# Nanobody substitutions at the surface of a bacterial ferredoxin

The target is the ferredoxin component of the bacterial naphthalene 1,2-dioxygenase/salicylate 5-hydroxylase systems.

Target sequence: MTAPEGYVAVKRYDEIPEGGIVPFEVDDDERILVKLEGKIYALSGICTHEYAELAEGDLEDHVIYCPLHGSGFDLETGRVTALPATQPLPVYDVQVVDGVVYVSREPRQG

Starting nanobody, numbered sequentially along the chain: QVQLQESGGGLVQPGGSLTLSCAASGYSISTYYMGWFRQAPGKENEGVAAISPSGDSTTYADSVKGRFTISRDNAKDTVYLRMNSLKPEDTAIYYCASKDPKVRRSKESQYWGQGTQVTVSS

The two are predicted to dock like this:
């Protein structure tokens, strides 16, 4: 299987549990995959307020909450939904091809 | 219970200034992060500015850096947003928000104000 241009293979779709947050790296950039209602989201794994690993955070209502101070980010857009972060979280395009999750190297422009 | 009430919105010309106030009641804000969000017509809500409980740390969205200043007066349970060099794209409803950093993993940890309209038009 050859990755789509500009994408990297990360993990098999079936290995990601529903409601799971799975950390991964692309070129030393910490990211997370999130499976929610069958859809895969890819985002930066580091809170934009202060360093904290979002893989240790919580999901509620399509929002991931930072474990340190509770900054919230929308899974689809990365927009801040809860203080204290003010900068959006980078998000990445995802493709699932033949049961494999591919994530774009570059963040979605938005 | 906790209530946040914004004031100071209005109509202003491009290049003008406004200062928004947010008065908290029903609790002390001294242990809370405070901040401002805004929602422009047809757009999603976005973060604008945040300030730590002590006031020692502030953050700003890139679109407002250098033009907006957040401050707080814990004795009055009030937060301010001083907005200078206003542009038409700053037109929005501005909301004050209060976040308890110790209750970090639920939307119940953040309280919202009612909103105040800012319109920047010539």
């Amino acid at each position: 299987m050859t990755a789509p241009e500009g994408y990297v293979a990360v993990k098999r779709y079936d290995e990601i549990p529903e409601g799971g947050i799975v950390p991964f790296e692309v070129d030393d950039d910490e990211r997370i995959l999130v499976k929610l209602e069958g859809k895969i989201y890819a985002l930066s794994g580091i809170c934009t307020h202060e360093y904290a690993e979002l893989a240790e955070g919580d999901l509620e209502d399509h929002v991931i909450y930072c474990p340190l101070h509770g900054s919230g980010f929308d899974l689809e857009t990365g927009r801040v939904t809860a203080l204290p972060a003010t900068q959006p979280l980078p998000v990445y395009d995802v493709q699932v091809v033949d049961g494999v999750v591919y994530v774009s190297r570059e963040p979605r422009q938005g | 219970q906790v209530q946040l009430q914004e004031s100071g919105g209005g109509l202003v010309q491009p290049g003008g200034s406004l200062t928004l106030s947010c008065a908290a009641s029903g609790y002390s804000i001294s242990t809370y992060y405070m901040g401002w969000f805004r929602q422009a017509p047809g757009k999603e809500n976005e973060g604008v500015a945040a300030i730590s409980p002590s006031g020692d740390s502030t953050t700003y969205a890139d679109s407002v850096k250098g033009r907006f200043t957040i401050s707080r007066d814990n004795a009055k349970d009030t937060v301010y947003l001083r907005m200078n060099s206003l542009k038409p794209e700053d037109t929005a409803i501005y909301y004050c928000a209060s976040k308890d950093p110790k209750v970090r993993r639920s939307k119940e940890s953040q309280y919202w104000g009612q909103g105040t309209q800012v319109t920047v038009s010539s």

All structures and binding changes here are computer predictions, not laboratory measurements.

## CDR3 and the target's strands and loops

The first variant is K99R+S106G. In the binder, Lys99 lies against target Gly70 and Leu83 and hydrogen-bonds to the Gly70 backbone, while Ser106 grazes target Glu60 and Tyr65. The modelled interface improves, and both substitutions are carried forward. Arg99 hydrogen-bonds to the backbones of target His69 and Leu83 and adds contact with Ala82; the Gly106 backbone bonds to Tyr65. Arginine's broad guanidinium group plausibly bridges backbone carbonyls better than lysine's single amine, though either substitution could account for the gain.

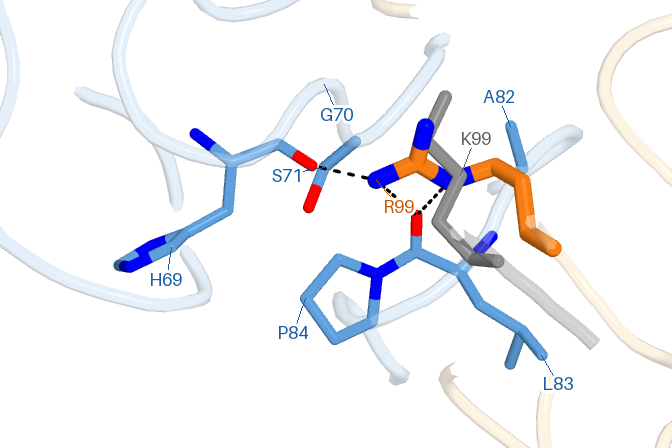
K99R near target His69, Gly70 and Leu83, with the old side chain gray, the new one orange and target residues blue. Only one of the repeated predictions is pictured each time, with dashes for its possible hydrogen bonds; the discussion ignores those that don't recur across predictions.

G106H+Q110V replaces that glycine along with Gln110, which hydrogen-bonds to the backbones of target Thr81 and Leu83 and rests on Ala82. It scores far below the best design so far. His106 bonds to target Asp58 and Glu60, but Val110 cannot make side-chain hydrogen bonds, and binder Arg105 loses its salt bridge to Asp58. Either loss may outweigh the new contacts.

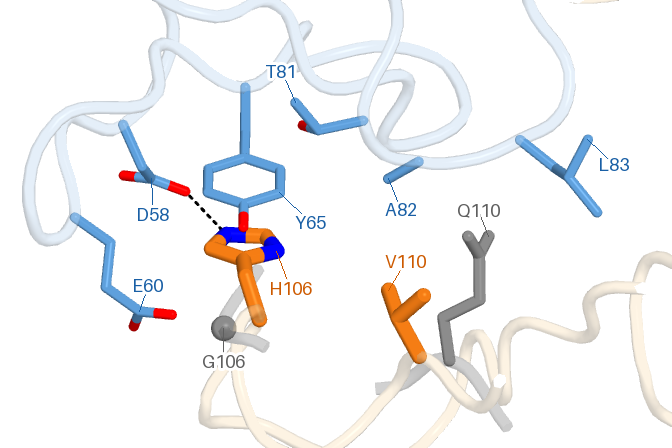
G106H+Q110V with target Asp58, Glu60, Tyr65 and Thr81 to Leu83.

R99G+R105K removes the arginine bridging target His69 and Leu83 and changes Arg105, which pairs with target Asp58 and Glu60 and leans on Tyr65. The predicted effect is strongly negative, and the model cannot place the nanobody reliably. Lysine preserves the charge at 105, so losing the whole side chain at 99 is the likelier cause, although the two are not separated.

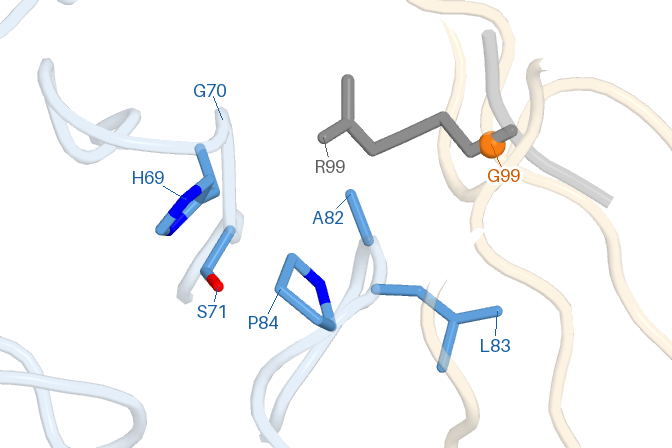
R99G with target His69, Gly70, Ala82 and Leu83.

G106V changes only the glycine whose backbone bonds to target Tyr65. This variant is a poorer predicted binder. Val106 touches Tyr65 without making that bond, and neighbouring Arg105 lets go of target Asp58 and Tyr65. A branched side chain may restrict a loop shape that glycine adopts easily.

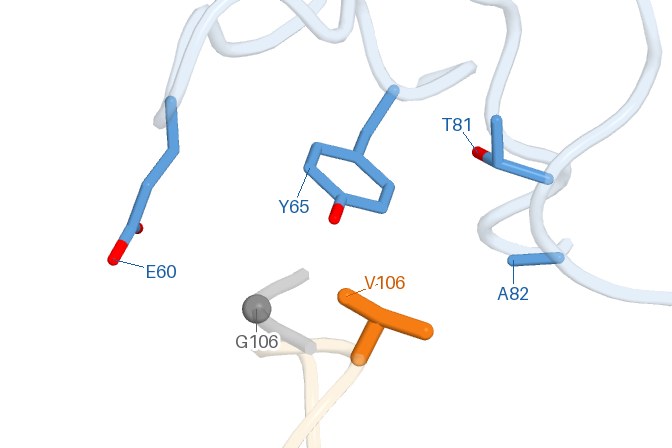
G106V with target Glu60 and Tyr65.

With S98N, the substitution falls on a CDR3 serine that only brushes target Leu83. The modelled interface deteriorates. Asn98 is just as peripheral, and elsewhere binder Thr59 loses a hydrogen bond to the target Pro84 backbone while other contacts form. These shifts offer no clear explanation.

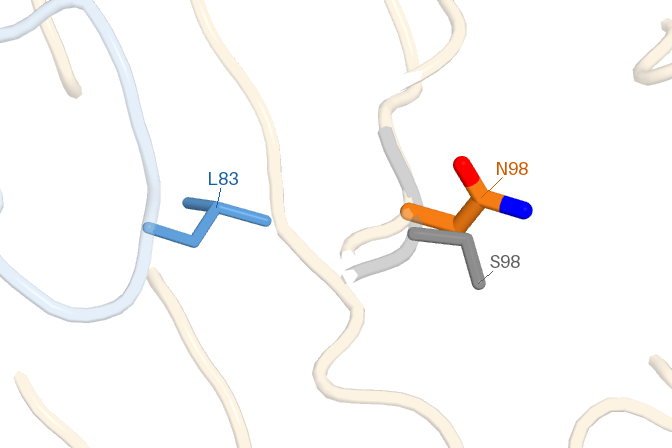
S98N beside target Leu83.

G106F+K107Y puts aromatic rings in place of Gly106, with its backbone bond to target Tyr65, and Lys107, which skims target Asp61 and Tyr65. The variant scores below the best design so far. Phe106 meets target Tyr65 and Gly70, and Tyr107 meets Glu60, but the backbone bond and the salt bridge from binder Arg105 to Glu60 are gone. The added bulk seems a poor trade for them.

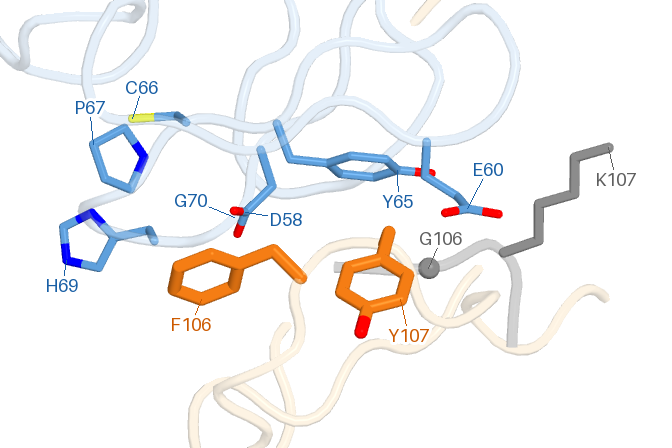
G106F+K107Y near target Glu60, Tyr65 and Gly70, with the old binder laid onto the new pose.

R105Y exchanges the arginine that touches target Tyr65 and forms salt bridges with Asp58 and Glu60. The predicted effect is positive, making this the best design so far. Tyr105 lies against Asp58 and Tyr65; the binder's Lys107 backbone now bonds to Glu60, while Gly106 gives up its bond to Tyr65. Exposed salt bridges often contribute little because water competes for the charges, so a ring covering this strand surface may be worth more.

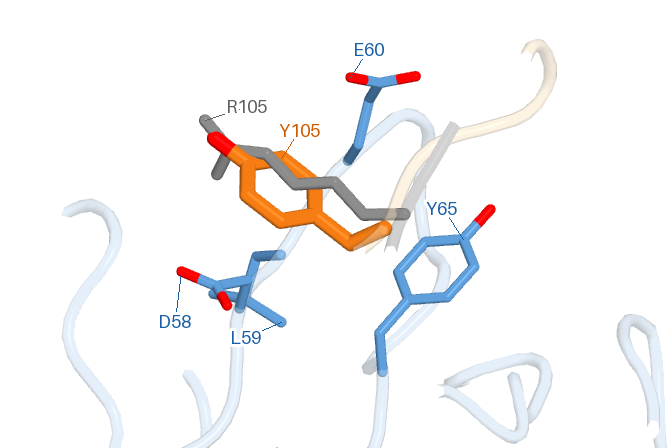
R105Y with target Asp58, Glu60 and Tyr65.

## The target's Thr81 to Thr86 loop

Q110V now appears alone, replacing the glutamine bonded to the backbones of target Thr81 and Leu83. The result is a poorer predicted binder. Val110 keeps contact with Ala82 but loses both hydrogen bonds, and new salt bridges from binder Arg104 and Lys107 do not compensate. This suggests that the amide's grip on the target backbone matters.

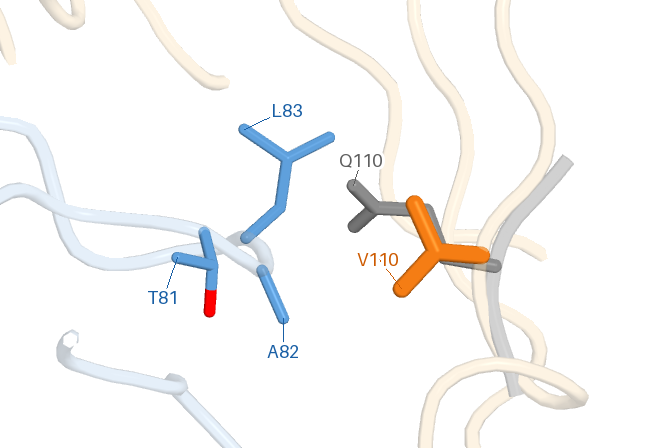
Q110V with target Thr81, Ala82 and Leu83.

G106R+Q110D alters the same glutamine together with Gly106, now only lightly touching target Glu60 and Tyr65. The modelled interface deteriorates sharply. The Arg106 backbone bonds to Tyr65, but Asp110 finds no lasting partner. Aspartate is shorter than glutamine and cannot donate hydrogen bonds to backbone carbonyls, which probably contributes, as may the loss of glycine.

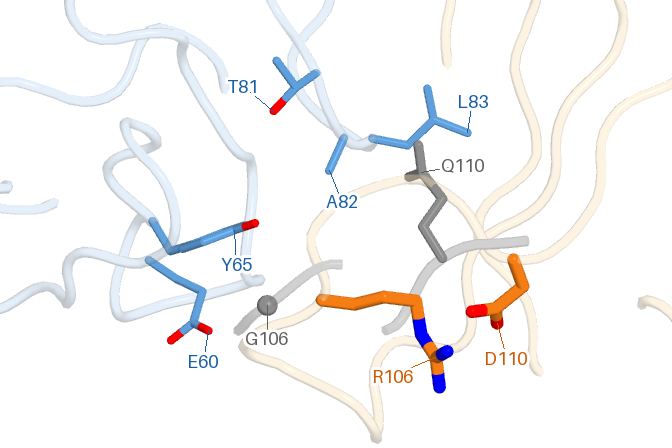
G106R+Q110D with target Glu60, Tyr65 and Thr81 to Leu83.

## CDR1 and CDR2 around target Leu83 and Pro84

Y33A+T59W changes CDR1 Tyr33, which sits on target Leu83 and Pro84, and CDR2 Thr59, which hydrogen-bonds to target Thr86. The predicted effect is large and negative. Ala33 hardly reaches Leu83, and Trp59 contacts target His49 and Pro84 instead of bonding to Thr86. A ring at 59 apparently cannot replace both the ring at 33 and the threonine's hydrogen bond.

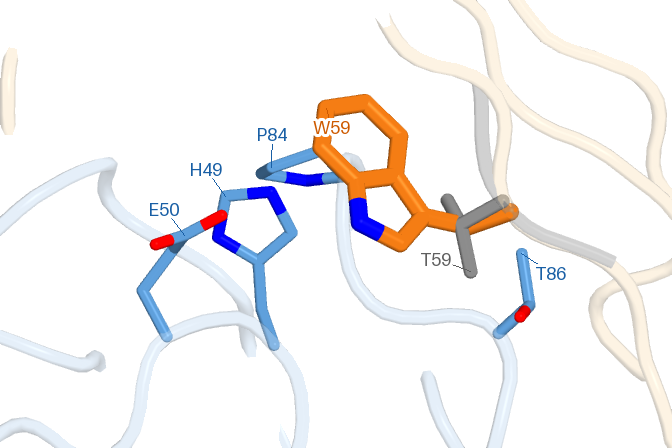
T59W with target His49, Pro84 and Thr86.

M34T swaps a CDR1 methionine that makes only glancing contact with target Leu83. It scores about level with the best design so far and is not kept. Thr34 is equally marginal, consistent with a position that usually points into the nanobody's core.

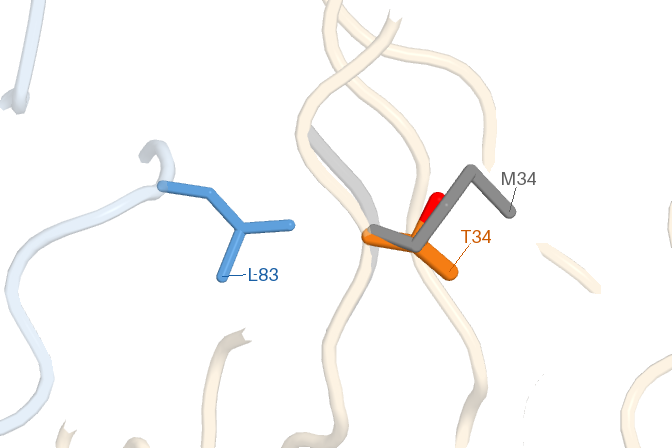
M34T beside target Leu83.

In Y33V+A50Y, the tyrosine over target Leu83 and Pro84 becomes smaller, while CDR2 Ala50, also against Pro84, becomes larger. This is a much poorer predicted binder. Val33 retains only Leu83, Tyr50 touches Pro84, and binder Arg99 no longer lies against Leu83. Losing the ring at 33, crowding at 50, or both could be responsible.

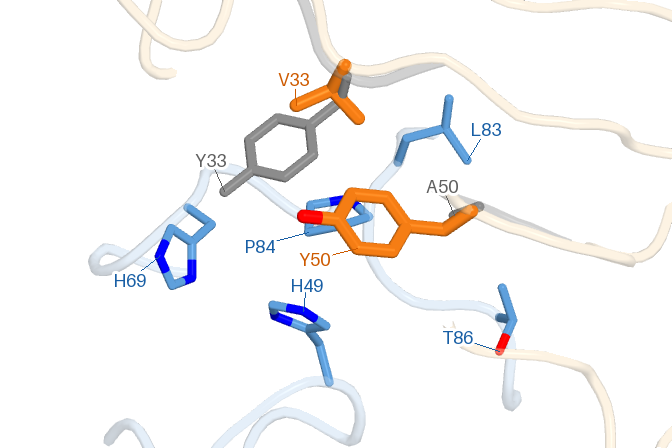
Y33V+A50Y with target His69, Leu83 and Pro84.

## Around target His69 and Gly70

R99Y replaces the arginine that bonds to the backbones of target His69 and Leu83 and touches Gly70 and Ala82. The variant scores far below the best design so far, with no dependable binding arrangement. This single substitution shows that bulk at 99 is insufficient in the model; the site probably needs a flexible, positively charged hydrogen-bond donor.

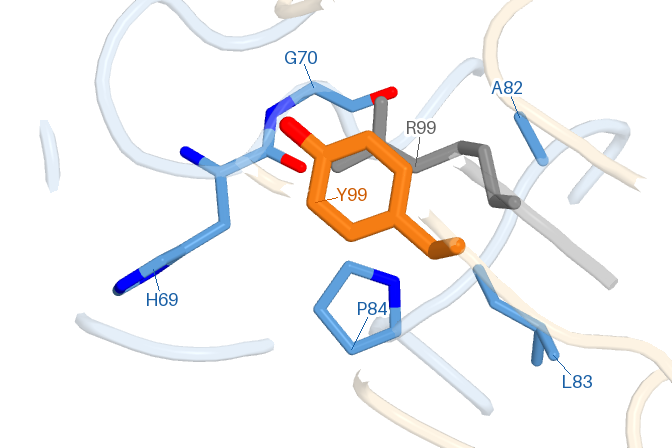
R99Y with target His69, Gly70, Ala82 and Leu83.

Y33F+V103I takes the hydroxyl off the ring covering target Leu83 and Pro84 and enlarges CDR3 Val103, which has no persistent target contact. The modelled interface improves, and this becomes the best design so far. Phe33 rests on target His69 and Pro84, while Ile103 stays off the target. Binder Arg104 gains a salt bridge to Asp58, and Tyr105 reaches Glu60. The less polar ring may suit its neighbours better, but an indirect effect of Ile103 on CDR3 is also possible.

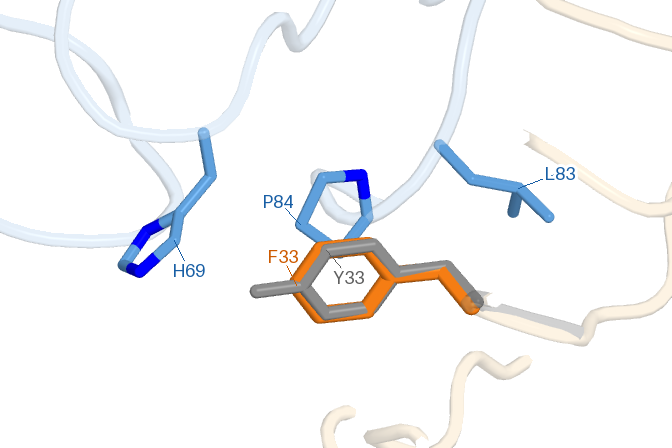
Y33F with target His69, Leu83 and Pro84.

R99I+R104H removes two binder arginines, one bridging target His69 and Leu83, the other paired with target Asp58. The predicted effect is severely negative, and the complex is too uncertain for contacts to be read. Isoleucine cannot donate side-chain hydrogen bonds, matching the pattern at 99, and the mostly neutral histidine may add to the loss.

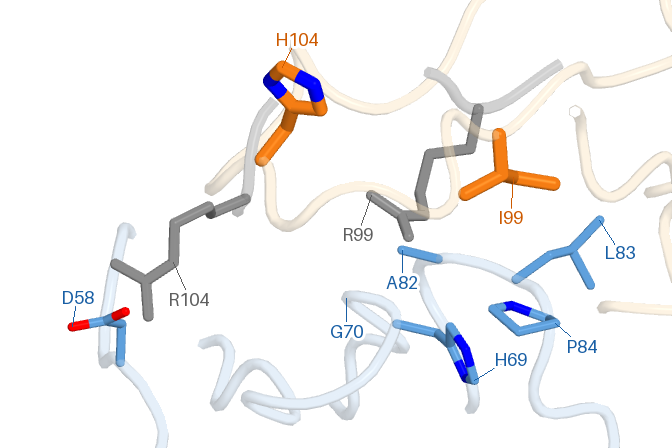
R99I+R104H with target Asp58, His69, Gly70 and Leu83.

## The target's Glu60 and Tyr65 surface

G35S+G106Y adds side chains to two binder glycines: Gly35, at the edge of target Leu83, and Gly106, close to target Glu60 and Tyr65. The modelled interface deteriorates greatly, leaving no trustworthy placement. Crowding at 106 would agree with earlier variants, but Ser35 could also be at fault.

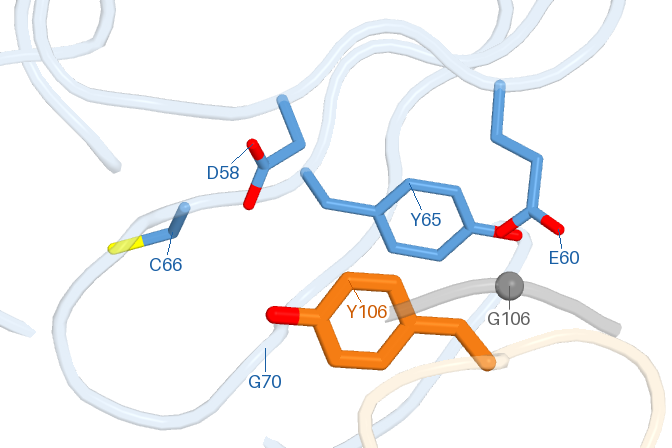
G106Y with target Asp58, Glu60 and Tyr65.

Y105S+G106V replaces the ring lying across target Asp58, Glu60 and Tyr65, plus the glycine beside it. The variant is a far poorer predicted binder. Ser105 bonds to Glu60 and Val106 touches Tyr65, but binder Ala97 loses contact with target Leu83 and Arg99 loses its bond to that residue's backbone. Valine was already unfavorable alone, and removing the ring probably unsettles CDR3 further.

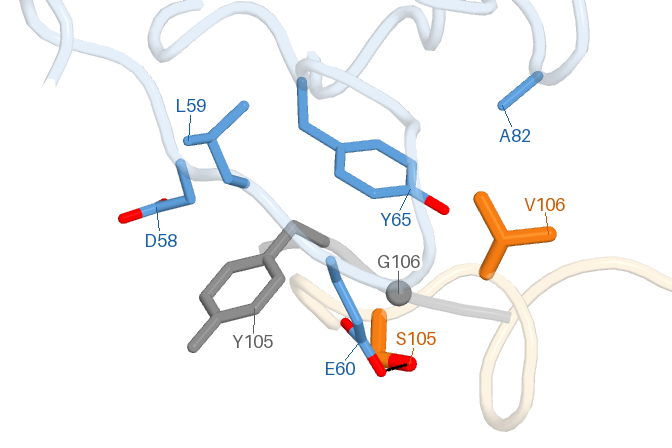
Y105S+G106V with target Asp58, Glu60 and Tyr65.

## What the target asks of a binder

The best design overall is Y33F+K99R+V103I+R105Y+S106G, which scores far above the starting nanobody and has a confidently predicted interface.

Final sequence: QVQLQESGGGLVQPGGSLTLSCAASGYSISTYFMGWFRQAPGKENEGVAAISPSGDSTTYADSVKGRFTISRDNAKDTVYLRMNSLKPEDTAIYYCASRDPKIRYGKESQYWGQGTQVTVSS

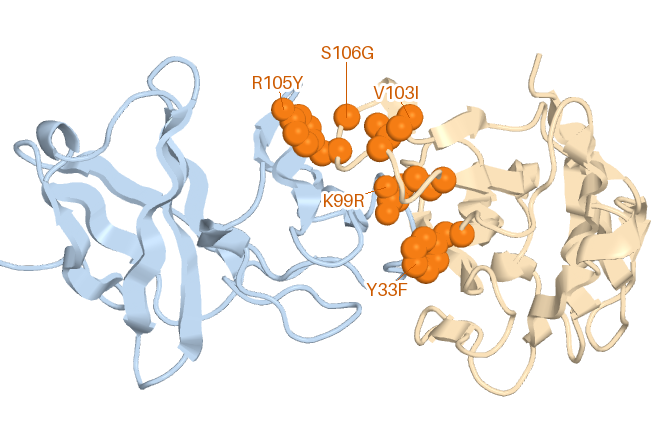
The whole final complex, with the target pale blue, the binder pale orange and side chains that differ from the start as orange spheres.

The predictions favor CDR3 side chains that hydrogen-bond to the target's loop backbones: Arg99 to His69 and Leu83, and Gln110 to Thr81 and Leu83. They also favor aromatic rings at two binder positions, Tyr105 across target Asp58, Glu60 and Tyr65, and Phe33 against target His69 and Pro84, although the evidence at 33 comes only from paired substitutions. Glycine is preferred at 106, probably for the room or flexibility it gives the loop.

Other modelled contacts support these, though none is tested in isolation. Binder Phe37 covers target Val80, Thr81 and Leu83, and the small Ala50 and Ala97 meet Pro84 and Leu83. Binder residues 59 to 62 hydrogen-bond to target Thr86 and Gln87, while Glu44 and Arg104 form salt bridges with target Arg79 and Asp58.

The predictions argue against uncharged replacements at 99, valine or aspartate at 110, asparagine at 98, bulk at 106, and combinations that shrink the rings at 33 or 105. Positive charge is not automatically the best match for this target's acidic residues, and new contacts often fail to make up for the ones they displace.